The target is a subunit of the KEOPS complex from an archaeon of the TACK group, or possibly one domain of that subunit. The site is an exposed β-strand together with the helical surface beside it, which carries both hydrophobic and charged side chains.

Target sequence: MAKVSARLRIEFGSAEEASDFFRAFYPDFIDLKPEIIGNEISIEIEDRPARVRAIINSVLRLVHLYDSLSDFLKI

The starting design is a 73-residue minibinder: MHRITIEAEVPAGYELIQTLYRKPPGSDEPYPVGKVAAIDDRGETIATSTLEFEADTKRYEYEFDIELTPIPN

Predicted complex (target, then binder):
């Protein structure tokens, strides 16, 4: 089965927001070896298309959850 | 709002298609909102497929799909 090499980058509104997201969900994606540079989180994936799809969708769901929790807890 | 970028290297001999879907609040039906396709037609340089979008993840859920299709000879 052919493999795809993909990079997912997610820009947050600030470096603090990116860091908060990273800490909130660290156990869920530590094995993906995410990199934080400023306000951006970057994840590199090399796998079969089905696995790349699953991993990216898992991360997108975490971003949605984080945003929903941030709304609930707005200061 | 988040700017999200998904870059994928296109394997030689394949077309790579990335599709983004968005599900509006209260809907069970995701709707396609973005699609990019790329082909490595030479094999001399790495071709990439880049899907970039602004996500309103407070309001919408997004689904991502990626497919490889062999290029006919």
């Amino acid at each position: 089965m052919a493999k795809v090499s993909a990079r997912l980058r997610i820009e947050f509104g600030s470096a603090e927001e990116a860091s908060d997201f990273f800490r909130a969900f660290y156990p869920d994606f530590i094995d993906l070896k995410p990199e934080i540079i400023g306000n951006e989180i970057s994840i590199e994936i090399e796998d079969r298309p089905a696995r790349v799809r699953a991993i990216i969708n898992s991360v997108l769901r975490l971003v949605h959850l984080y945003d929903s929790l941030s709304d609930f807890l707005k200061i | 709002m988040h700017r999200i970028t998904i870059e994928a290297e296109v394997p030689a001999g394949y077309e790579l298609i990335q599709t983004l879907y968005r599900k509006p609040p209260g809907s069970d039906e995701p709707y396609p909102v973005g699609k990019v396709a790329a082909i490595d037609d030479r094999g001399e340089t790495i071709a990439t497929s880049t899907l970039e979008f602004e996500a309103d993840t407070k309001r919408y859920e997004y689904e991502f799909d990626i497919e490889l299709t062999p290029i006919p000879n």

All structures and outcomes here are computed, and none has been measured. The binder's first strand pairs with the target strand through backbone hydrogen bonds to target S5, R7, R9 and E11. Its fifth strand and the preceding loop follow the target helix from P49 to D71. Each trial makes substitutions in the parent, the best binder up to that point.

The first trial is H2D+I4Y+T57A+Y62N. Binder H2 and T57 both hydrogen-bond to target D67, binder I4 packs against target I10, and binder Y62 grazes target N57 and L60. Predicted affinity decreases sharply, and the complex cannot be modelled with confidence. Replacing both partners of D67, one with a like charge, is a plausible cause, although the other substitutions may contribute.

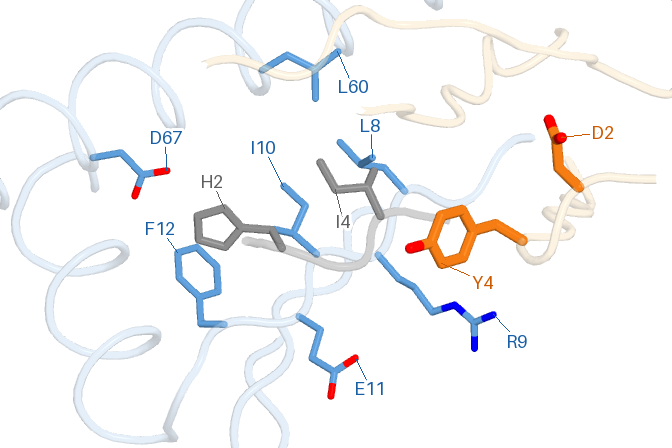
H2D and I4Y, overlaid on the parent's pose near target I10, F12 and D67, with old side chains gray, new ones orange and target residues blue. Each close-up shows one of several predicted models, with close polar atoms joined by dashes; the text goes by what most predictions agree on, which may be fewer bonds.

In E7L+E9Y+E61D+L68F, the binder glutamates being replaced pair with target R7 and S5 and rest on target H64, respectively, while binder L68 contacts target A2, V4 and P49. The result is a decrease in predicted affinity. Strand pairing survives, but binder D61 hardly reaches H64, F68 misses A2, and Y14 and L16 lose their hold on target A2 and V4. The bulkier ring may fit poorly at this end of the site.

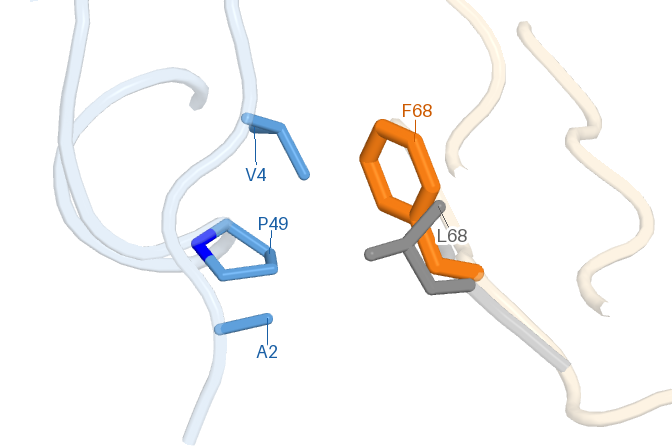
L68F beside target A2, V4 and P49.

T5V+K58I alters binder T5, which pairs with and packs against target R9, and binder K58, which touches target D67 and forms a salt bridge with D71. Predicted affinity is essentially unchanged. Valine, β-branched like threonine, keeps the R9 contacts, and isoleucine still lies against both aspartates. The salt bridge therefore appears dispensable, as exposed ion pairs often are.

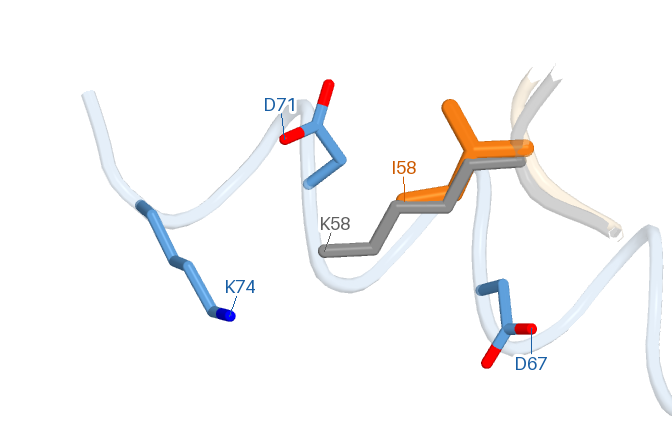
K58I with target D67, D71 and K74.

The next trial is T5V+P25V+E61I+F64Y. Binder T5 lies against target R9, binder P25 has no stable contact, and binder E61 rests on target H64. Binder F64 packs against target R53 and I56, with a backbone hydrogen bond to N57. Predicted affinity increases, and this variant becomes the parent. Binder V5 and Y64 reproduce the old contacts, V25 and I61 only brush target H64, and T57 loses its packing on target V63. These contacts do not explain the gain.

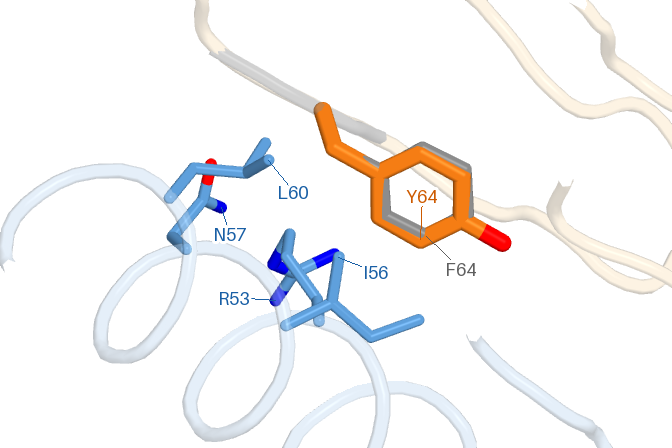
F64Y among target R53, I56, N57 and L60.

A8V+E9R+Y14E+I61T involves binder A8, which skims target V4 to A6, binder E9, paired with target S5, and binder Y14 and I61, which touch target A2 and, faintly, H64. Here predicted affinity decreases. Binder V8 and P11 gain packing on target V4 and T61 on target H64, while R9 keeps the strand pairing. However, binder E14 finds no lasting partner and L16 leaves target V4. The added contacts may not make up for the loss of hydrophobic cover from the second strand.

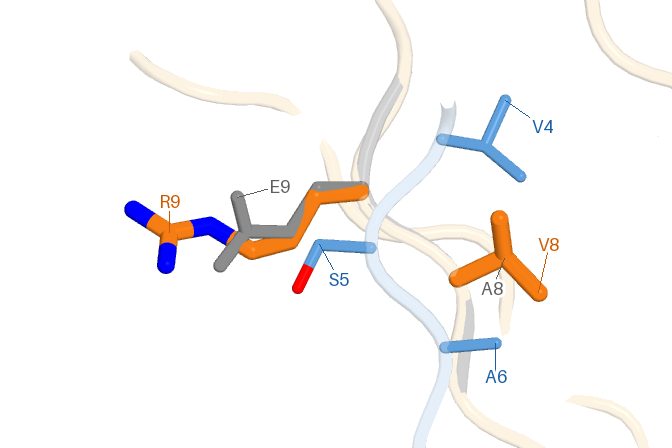
A8V and E9R along target V4, S5 and A6.

Y64S+I66F changes binder Y64, which covers target R53 and I56, and binder I66, which sits against target P49 and R53. Predicted affinity decreases relative to the parent. Serine retains only the backbone bond to target N57. Binder F66 reaches target V4, V52, R53 and I56 but gives up P49, and binder L16 again loses V4. A ring at position 66 apparently cannot stand in for the one removed from 64, or brings a cost of its own.

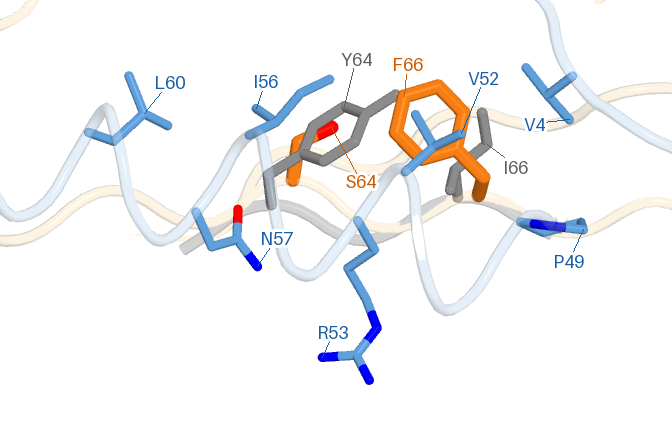
I66F and Y64S facing target V4, P49, V52, R53, I56 and N57.

In I4E+K58D, acids replace binder I4, packed against target I10, and binder K58, salt-bridged to target D71. A large decrease in predicted affinity follows, and the binder adopts a different pose. Binder E4 now lies against target P49, and D58 has no persistent contact. In the original pose, one charge would face a hydrophobic side chain and the other would approach target D67 and D71, so either could disfavor that arrangement.

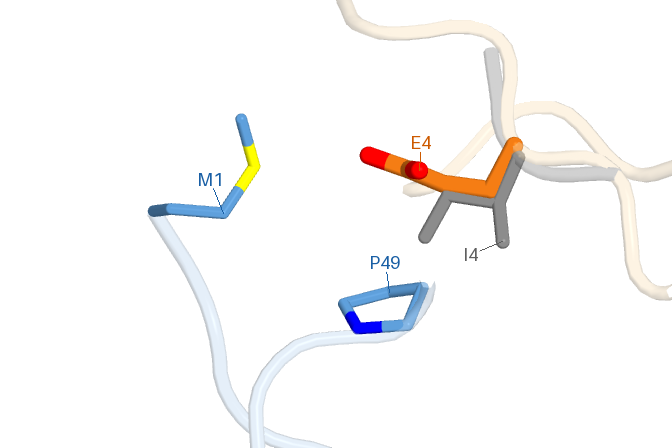
I4E near target M1 and P49, with the parent overlaid on the variant's pose.

Y14L+L16W+E63R+Y64E replaces binder Y14 and L16, which contact target A2 and V4, binder E63, which grazes target N57, and binder Y64, which lies over target R53 and I56. Predicted affinity decreases steeply, with no reliable pose. Glutamate is a poor match for the hydrophobic I56, and tryptophan may crowd V4, but these effects cannot be separated.

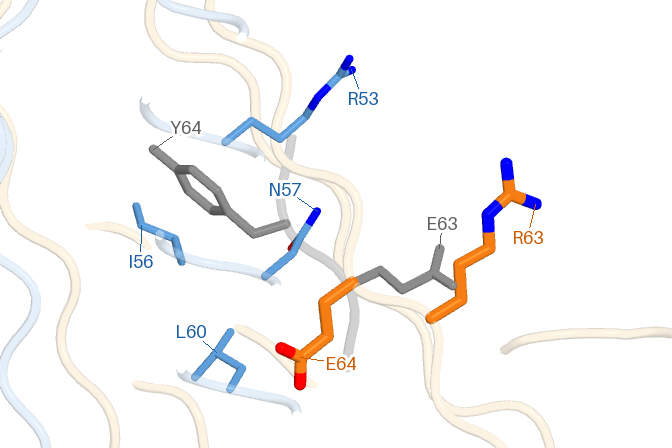
Y64E and E63R near target R53, I56, N57 and L60.

I4Q+E7Y returns to the first strand, where binder I4 meets target I10 and binder E7 pairs with the backbone of target R7. Predicted affinity stays about the same, and the parent is kept. Glutamine still packs on I10, so a neutral polar residue seems acceptable there. Tyrosine lies against target R7 and R9 and hydrogen-bonds to the latter, a gain perhaps offset as binder V5 and Y64 lose their packing on target R9 and R53.

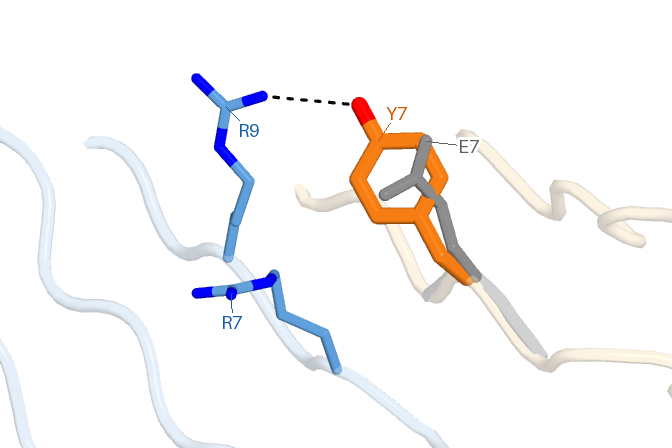
E7Y beside target R7 and R9.

V5T+I61E restores two starting residues, in place of the valine against target R9 and the isoleucine at the margin of target H64. There is no appreciable change in predicted affinity, and the contacts are the same. This suggests that the earlier gain owes more to P25V or F64Y than to these positions.

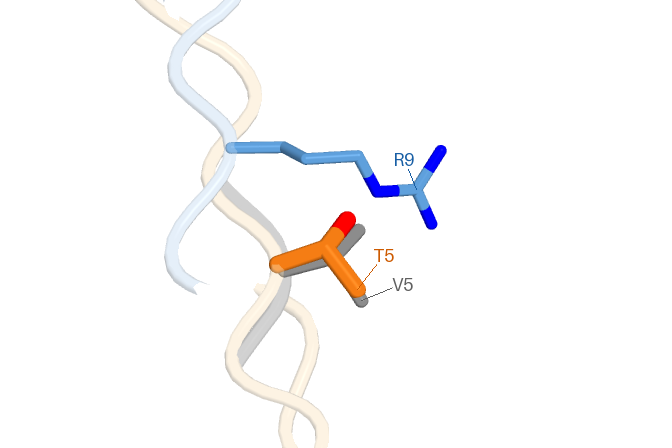
V5T against target R9.

In E9L+K58N+Y60F+I66L, binder E9 pairs with target S5, binder K58 bridges to target D71, binder Y60 skims target H64, and binder I66 contacts target P49 and R53. Predicted affinity holds level. Binder L9 and F60 behave like their predecessors, N58 makes only glancing contacts, and L66 trades target R53 for V4 and V52 while keeping P49. This hydrophobic patch seems to accept either aliphatic shape, and the salt bridge again looks unnecessary.

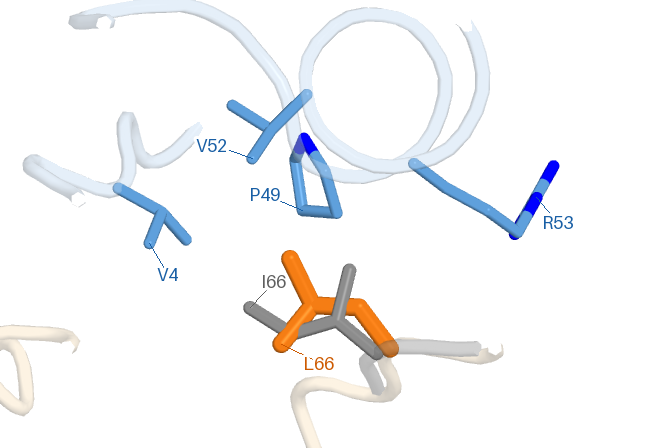
I66L among target V4, P49, V52 and R53.

E7M+Y64F changes the binder glutamate paired with target R7 and the binder tyrosine over target R53 and I56. Again, predicted affinity neither increases nor decreases noticeably. Both new residues keep those contacts, so the ring at position 64 probably matters more than its hydroxyl. By elimination, P25V becomes a candidate for the earlier gain, though it is never tested alone.

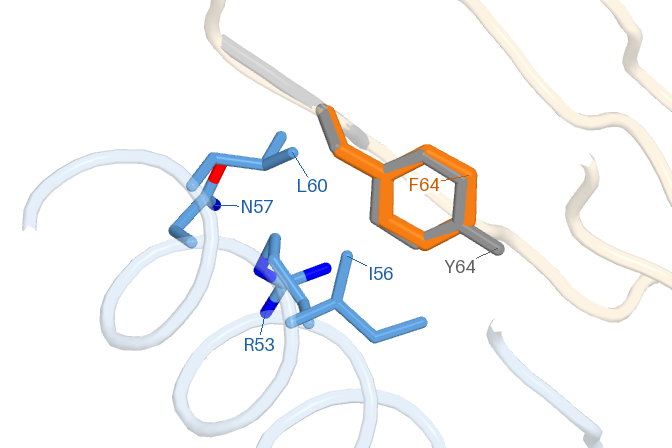
Y64F with target R53, I56, N57 and L60.

V5Q+A8S replaces binder V5, packed against target R9, and binder A8, in light contact with target V4 to A6. Predicted affinity decreases with this pair. Glutamine exchanges packing on R9 for a hydrogen bond, and serine bonds to the backbone of target S5 and packs on A6. The new bonds may not repay the cost of stripping water from polar groups, and glutamine favors a strand less than valine or threonine does.

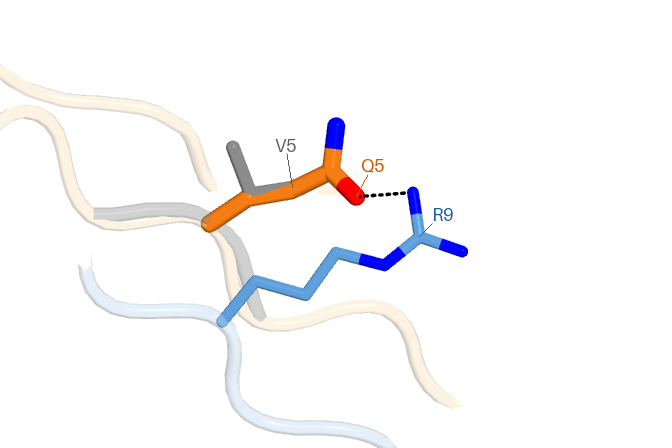
V5Q next to target R9.

M1N+E9T concerns binder M1, which brushes target E11, and binder E9, which pairs with and packs on target S5. The variant matches the parent in predicted affinity and is not carried forward. Asparagine remains peripheral, and threonine keeps the backbone bond without the packing, suggesting that the main chain does the work at position 9. Elsewhere, binder Y62 and E63 gain hydrogen bonds to target R61 and N57, while binder Y64 loses its packing on target R53.

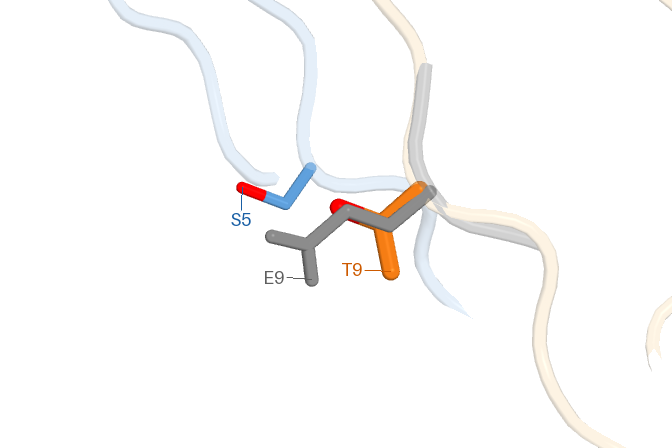
E9T opposite target S5.

P30W+K58I alters two binder loops, at P30, which has no stable target contact, and at K58, the salt-bridge partner of target D71. The outcome is an increase in predicted affinity, making this variant the parent. Binder I58 packs on target D67 as well as D71, W30 just reaches target R61, and binder E63 hydrogen-bonds to target N57. K58I accompanied no gain in an earlier background, which hints at a role for the tryptophan, but its marginal contact leaves the cause uncertain.

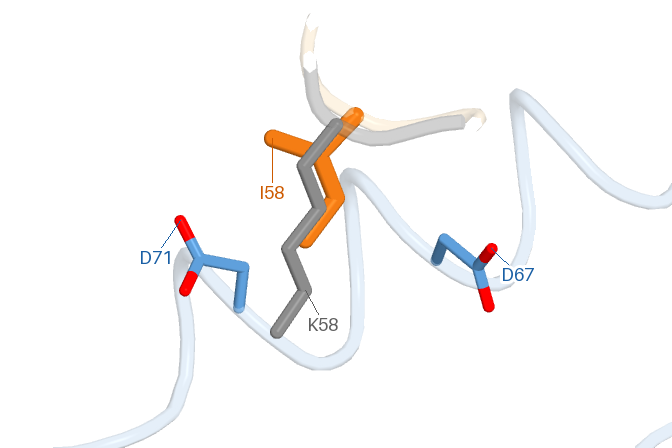
K58I against target D67 and D71.

A12E+L20I changes two binder residues that make no consistent contact with the target. Predicted affinity is much as before. Binder E12 stays clear of the interface, I20 grazes target L60, and D65 loses its packing on target R53. Both substitutions are probably too peripheral to matter.

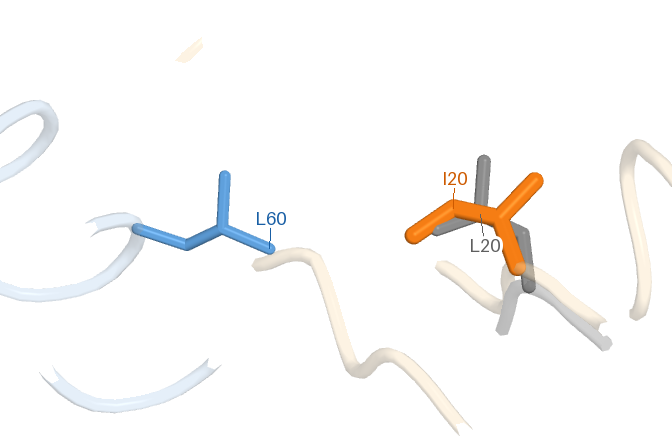
L20I near target L60.

In R3Q+E7K+Y64R+L68Q, binder R3 pairs with target E11, and binder E7 pairs with target R7 and, in this parent, forms a salt bridge with target R9. Binder Y64 covers target R53 and I56, and binder L68 covers target V4 and P49. Predicted affinity decreases markedly, and no dependable pose emerges. The new positive charges would sit beside target arginines while hydrophobic packing is lost, and any of these changes could be responsible.

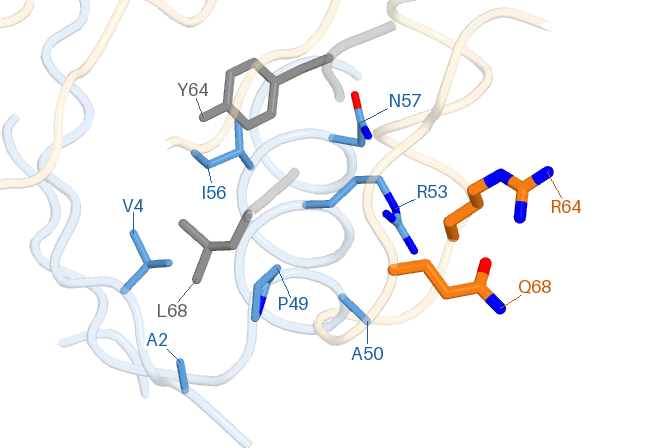
Y64R and L68Q, overlaid on the parent's pose near target V4, P49, R53 and I56.

The best design overall carries T5V+P25V+P30W+K58I+E61I+F64Y. It has a confidently modelled interface and higher predicted affinity than the starting design.

Final sequence: MHRIVIEAEVPAGYELIQTLYRKPVGSDEWYPVGKVAAIDDRGETIATSTLEFEADTIRYIYEYDIELTPIPN

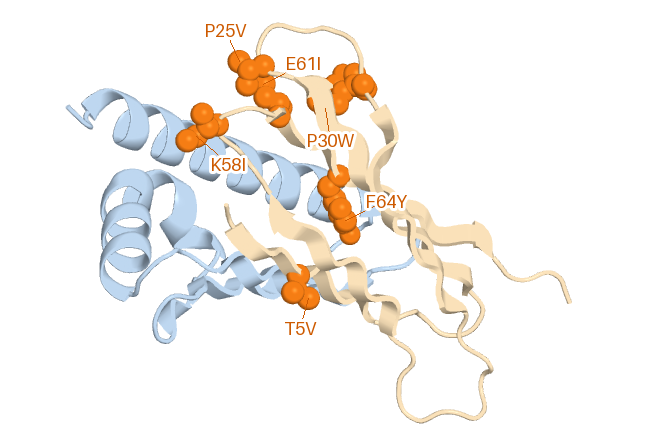
The final complex, with the target pale blue, the binder pale orange and the side chains that differ from the start as orange spheres.

The predictions favor a binder that pairs a strand with target S5 to E11 and covers the adjacent helix, although no substitution was tested alone. On that binder strand, position 5 suits valine or threonine, position 4 accepts isoleucine or glutamine against target I10, and positions 7 and 9 tolerate varied side chains. Binder I6, never varied, packs between target L8 and I56, and binder H2 and T57 are best retained as hydrogen-bond partners of target D67.

Along the helix, the predictions favor an aromatic ring at binder position 64 over target R53 and I56, isoleucine or leucine at 66, and leucine at 68, with binder Y14 and L16 covering target A2 and V4. Isoleucine can replace the salt-bridging lysine at binder position 58, and V25 and W30 are worth keeping, although their roles are unexplained. The predictions disfavor variants that put acids near target D67, D71 or I10, add positive charge beside the target's arginines, or replace the binder's ring at 64 with a small or charged side chain.